# Varying a nanobody against a plasmid stabilization protein

The target was a plasmid stabilization protein from Alphaproteobacteria.

Target sequence: MNLIYLADAVADIEAIGDYIAQDDPEQARRFLTSLRQFIESIADNPQRFRERVEWGRSVRAANFRKYLIIFEHDDEAVYVLRVASGRRNIVALLSDGPH

Starting nanobody, numbered sequentially along the chain: EVQLVESGGGVVQPGGSLRLSCAASGFTISKYVMLWYRQAAGIERELIASINFRGSTKYVDSVKGRFTISRDNSENTMYLQMNSLRAEDTGLYYCAAFDLSVFEPRVYWGQGTLVTVSS

Here is the predicted structure of the unmutated complex.
């Protein structure tokens, strides 16, 4: 299954990488590599993650460390919408985020 | 080919100033986190300053107020202005660049330039 990062998700990941790398670029490299590998594993079987209807949208989520990867999929691809921390932030993100 | 070349090191007396340069080729520094490290003899390399691709700067406490990191995107060059130099600032100074690529994040290193602060 194809894997597509939407612009907001790329920006989320870049902001995390920027923050880590100003203090420890090798740690940032390891984090981004591990995150990419984890997201790729989502595309292998995205249906194993339940739909999060409680957020008012038909999206799915996967936990990676303290982050939540918010995605949807169709028959062709997995679409990574956001990468966020904290459960409280999720509701606000989806209210203002990509549609 | 990615290259980082430091210059501007030398011998200076305490209280003096030096300006280090890090010339980059093979990539555009405006899209990277750029960093300065220093390494004194027998000690592990330490990060002393960084500037992200949006221009935000960070410094370790020991250099705050004395050192200024900057970049000139038109010359594809990063600088470290070092003022009020002290003996403990002696060491090899390295520039580094971090590629934020989600797909292939990488750290590139320069070869270092020597700064000696002595009376």

All structures and binding effects described here were computed, not measured in a laboratory.

## CDR2 position 50 and CDR3 position 98

The first step made the mutation S50D in the starting design, the initial parent. Binder S50 lay against target Q22 and hydrogen-bonded to its backbone and side chain. When aspartate was put there, predicted affinity fell sharply, and no reliable pose emerged. The site probably could not accommodate a larger, charged group.

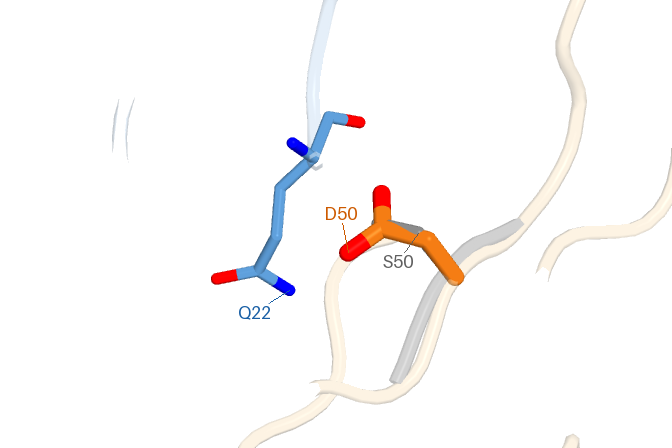
S50D laid onto the parent's pose near target Q22, with the old side chain gray, the new one orange and the target's residues blue. Only one of the repeated predictions is pictured each time, with dashes for its possible hydrogen bonds; only those that persist from model to model count as bonds in the text.

F98L replaced a CDR3 ring that rested on target A21, P25, A28, R29 and L32. The mutation was expected to weaken binding. Leucine only grazed target A21, P25 and A28, suggesting that it was too small to cover this helical patch.

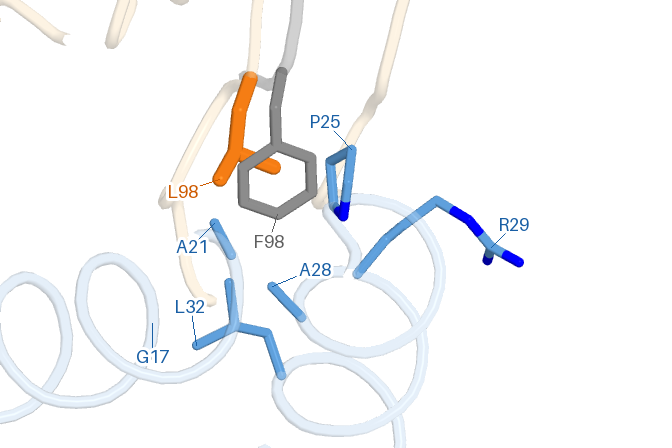
F98L among target G17, A21, P25, A28, R29 and L32.

S50R exchanged the serine bonded to target Q22 for a long, positive side chain. Swapped into the parent, it severely impaired modelled binding. The nanobody could not be placed with confidence. Since both charges fared badly here, size or lost hydrogen bonding seemed the likelier cause.

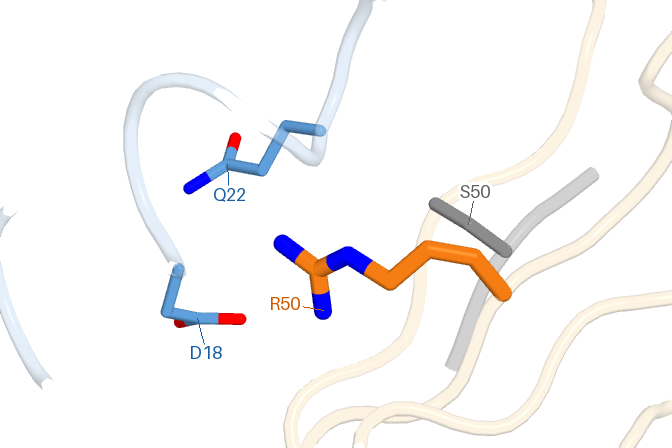
S50R beside target D18 and Q22.

F98Y added a hydroxyl to the binder ring that spanned the target patch from A21 to L32. The variant was predicted to bind less tightly than the parent. Tyrosine kept most of the packing but lost target L32, while binder V102 gained target V10. The hydroxyl may have fitted poorly on this largely nonpolar surface.

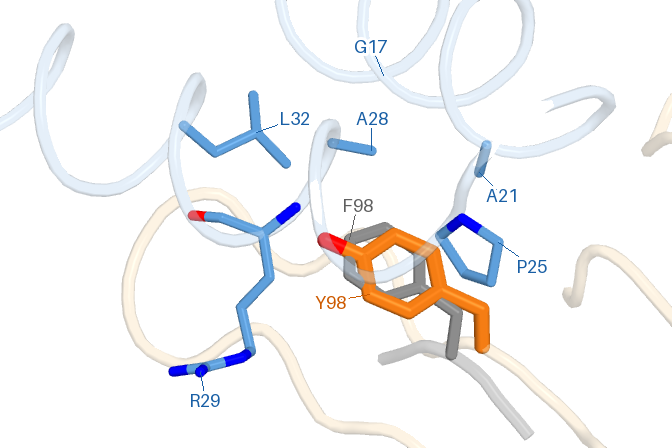
F98Y among target G17, A21, P25, A28, R29 and L32.

S50H put a ring in place of the serine that held target Q22. Taken alone, it gave a variant computed to bind less tightly than the parent. The pose shifted: histidine settled on target P25, binder Y37 and F98 reached target E26, and binder V33 left target D18, A21 and Q22. Again, a larger residue apparently could not reproduce serine's fit.

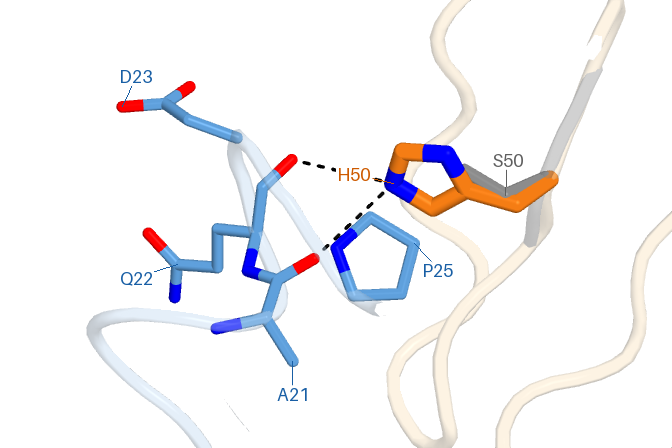
S50H near target A21, Q22, D23 and P25, with the old binder laid onto the new pose.

## The middle of CDR3 and CDR2 position 53

V102L lengthened a CDR3 side chain that touched target I13. With it introduced, predicted affinity dropped steeply. There was no dependable pose to inspect, but leucine may have been too long for the space beside the target helix.

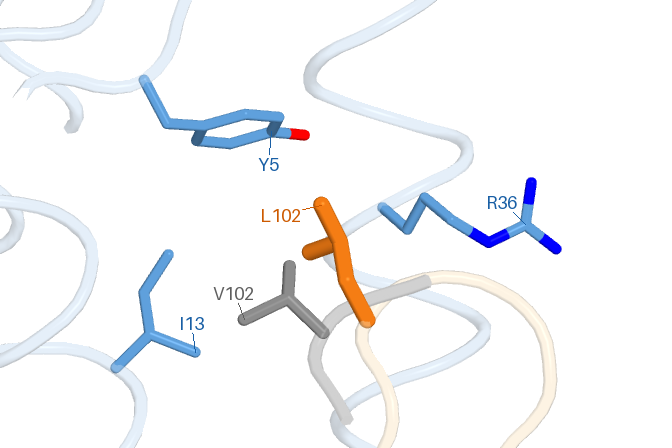
V102L laid onto the parent's pose near target Y5, I13 and R36.

The next step paired F103N with R106L in CDR3. Binder F103 leaned on target Y5 and hydrogen-bonded through its backbone to target R36, whereas binder R106 only brushed target R29. When both mutations went in, computed affinity fell far below the parent's, leaving no trustworthy pose. Losing the ring was a plausible cause, although neither mutation was tested alone.

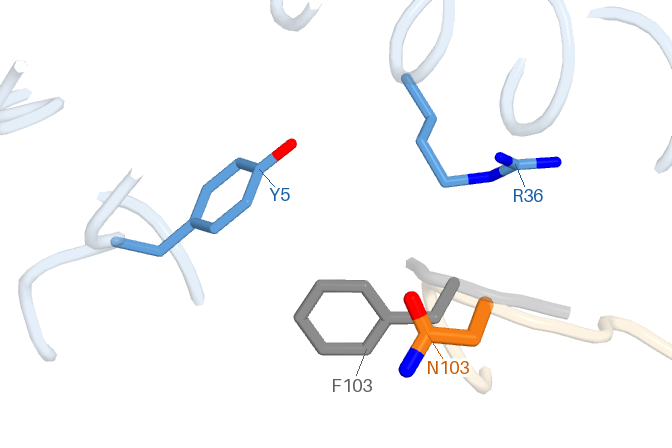
F103N beside target Y5 and R36.

F53S and V102P changed a CDR2 ring lying on target D18 and the CDR3 valine touching target I13. Together they were expected to improve binding greatly, and the variant became the parent. Binder S53 hydrogen-bonded to target D18 through backbone and side chain, while binder N52 lost its bond to that residue. Binder P102 touched target V10 as well as I13, and binder L100 gained target E14. Serine may have suited the acidic site, and compact proline may have steadied the loop, but their contributions could not be separated.

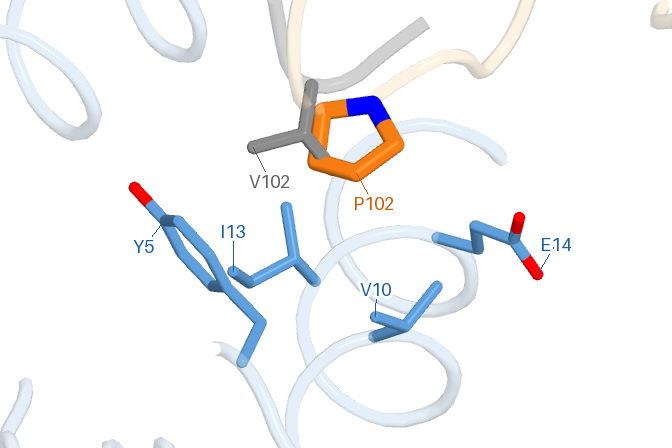
V102P among target Y5, V10, I13 and E14.

S101H enlarged a CDR3 residue that scarcely reached target L32. Swapped into the new parent, it impaired predicted binding. Histidine found no lasting partner, and binder P102 lost target I13, although binder F103 gained packing against target R36. The added bulk may have nudged the loop out of position.

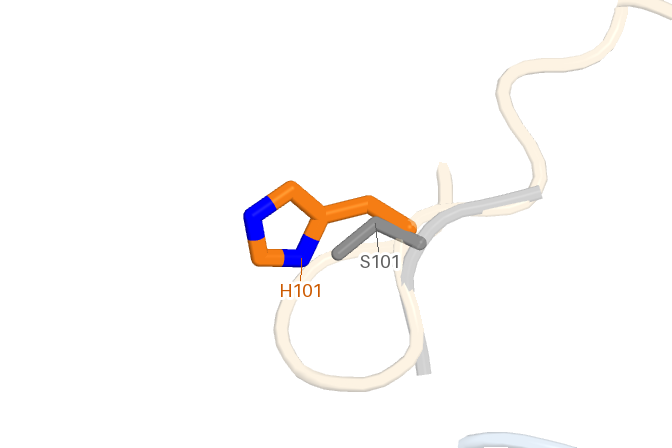
S101H, with no target residue close enough to be drawn.

## The flanks of CDR3 and their neighbours

L100Y and P105N altered both sides of the loop. Binder L100 had covered target E14, G17 and D18, and binder P105 had rested on target R29 and L32. The variant was predicted to bind far less tightly than the parent. No convincing pose was found; crowding by tyrosine, loss of proline's rigidity, or both could have been responsible.

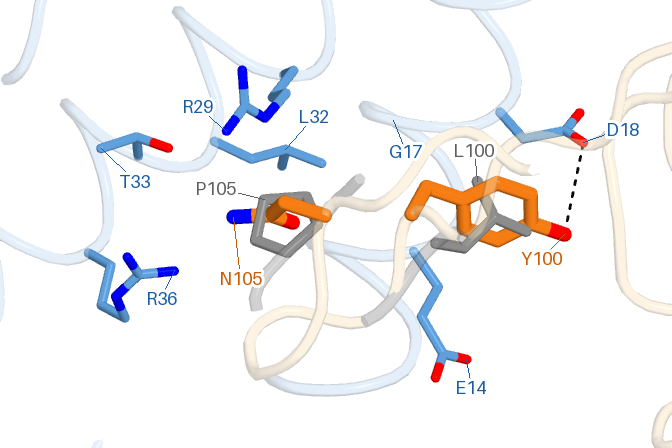
L100Y and P105N with target E14, G17, D18, R29, L32, T33 and R36.

F98L and L100G shrank the binder's ring on the target patch from A21 to L32 and its leucine on target E14, G17 and D18. Taken together, they gave a variant expected to bind much more weakly than the parent. Binder L98 kept only target A21 and R29, binder G100 hardly touched the target, and binder S53 lost its backbone bond to target D18. F98L had already been unfavorable alone, and glycine may have added unwanted flexibility.

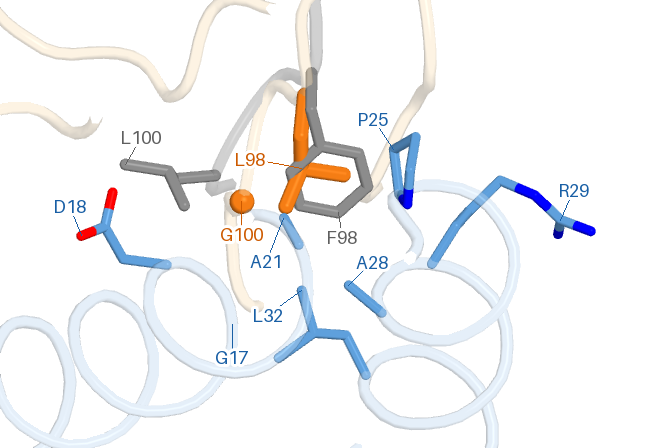
F98L and L100G with target G17, D18, A21, P25, A28, R29 and L32.

S53N and R106Q replaced the CDR2 serine bonded to target D18 and the CDR3 arginine that skimmed target R29. With these introduced, modelled affinity fell. Binder N53 kept only the backbone bond, binder N52 regained its bond to target D18, and binder L100 lost target E14. Binder Q106 remained peripheral. The rearrangement around target D18 may have mattered, but neither mutation was isolated.

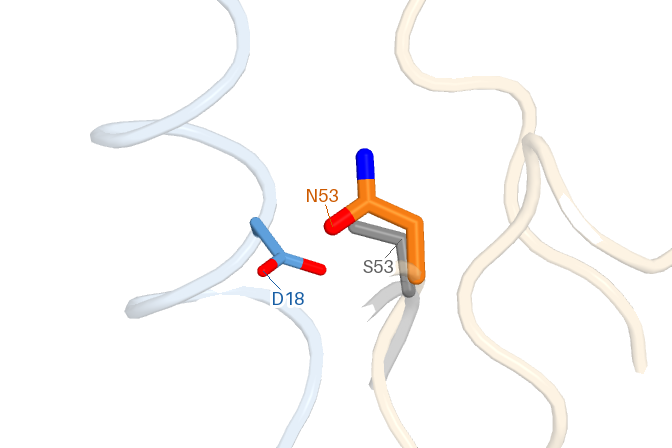
S53N beside target D18.

V107T placed a polar group of similar shape at the end of CDR3, where valine had contacted target P25. When threonine went into the binder, predicted affinity rose, and the mutation was carried forward. Threonine made only glancing contact with target P25, so the contacts did not explain the gain.

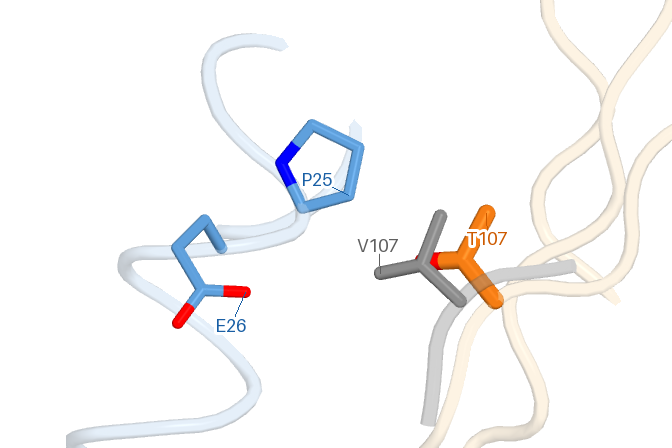
V107T beside target P25 and E26.

F98D and F103Y changed the binder rings that lay on the target patch from A21 to L32 and on target Y5, respectively. The pair was expected to weaken binding drastically, and it yielded no reliable pose. A charge on the nonpolar patch seemed the likelier problem, given the other results at binder position 98, but the effect of F103Y alone remained unknown.

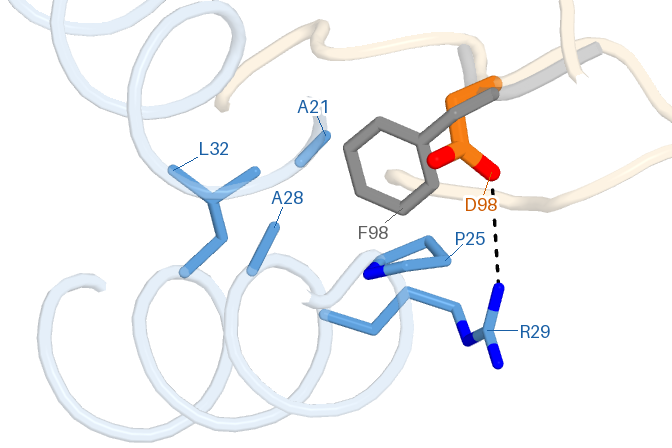
F98D among target A21, P25, A28, R29 and L32.

L100S gave the binder a small hydroxyl side chain where leucine had covered target E14, G17 and D18. Swapped into the parent, it boosted computed binding and was kept. Serine still touched target E14 and G17, and it hydrogen-bonded to the E14 backbone and to D18. These bonds apparently outweighed losses elsewhere, including binder S53's backbone bond to target D18. A small donor probably suited this acidic stretch, offering a hydroxyl that glycine lacked without tyrosine's bulk.

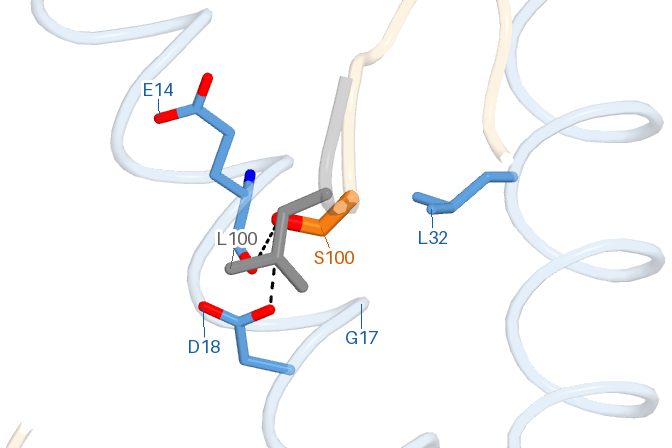
L100S among target E14, G17, D18 and L32.

P105D put a negative charge where the binder's proline had rested on target R29 and L32. The variant was predicted to bind far less tightly than the parent. Aspartate nevertheless formed salt bridges with target R29 and R36 and a hydrogen bond with target T33. Packing at this position against target L32 disappeared, as did binder F103's backbone bond to target R36. Proline's shape and nonpolar contact were probably worth more than the new charge pairs.

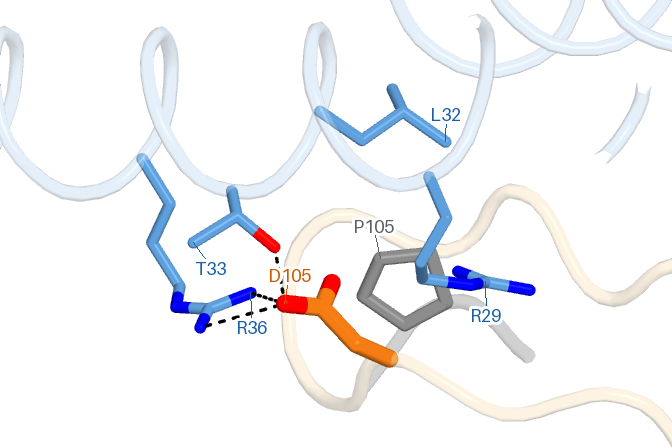
P105D among target R29, L32, T33 and R36.

## The whole interface

The best design carried F53S, L100S, V102P and V107T. It had a confidently modelled interface and was predicted to bind far better than the start.

Its sequence: EVQLVESGGGVVQPGGSLRLSCAASGFTISKYVMLWYRQAAGIERELIASINSRGSTKYVDSVKGRFTISRDNSENTMYLQMNSLRAEDTGLYYCAAFDSSPFEPRTYWGQGTLVTVSS

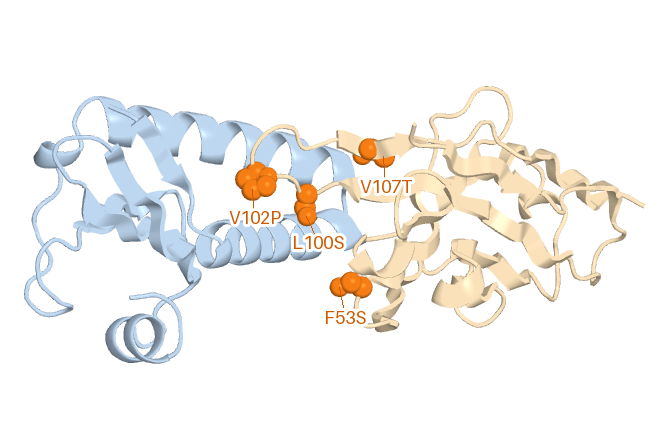
The final complex, with the target pale blue, the binder pale orange and the side chains that differ from the start as orange spheres.

The predictions favored a binder that covered the target's helices with well-fitted nonpolar side chains: phenylalanine at 98 on the patch from A21 to L32, and proline at 105 against R29 and L32. Proline at binder position 102, against target V10 and I13, and phenylalanine at 103, against target Y5, were also favored, although that evidence came from paired mutations.

Along the target's polar stretch, the predictions favored small hydrogen-bonding residues: serine at binder position 50 for target Q22, and serine at 100 for target E14 and D18. Binder N52 and S56 also held target Q22, and binder K58 paired with target D23, but these were never varied. Threonine was preferred at binder position 107, and serine at 53 was supported only in combination.

The changes to avoid, by these predictions, were larger residues at binder position 50, histidine at 101, leucine at 102, and replacement of F98 or P105, even when a substitute offered new salt bridges.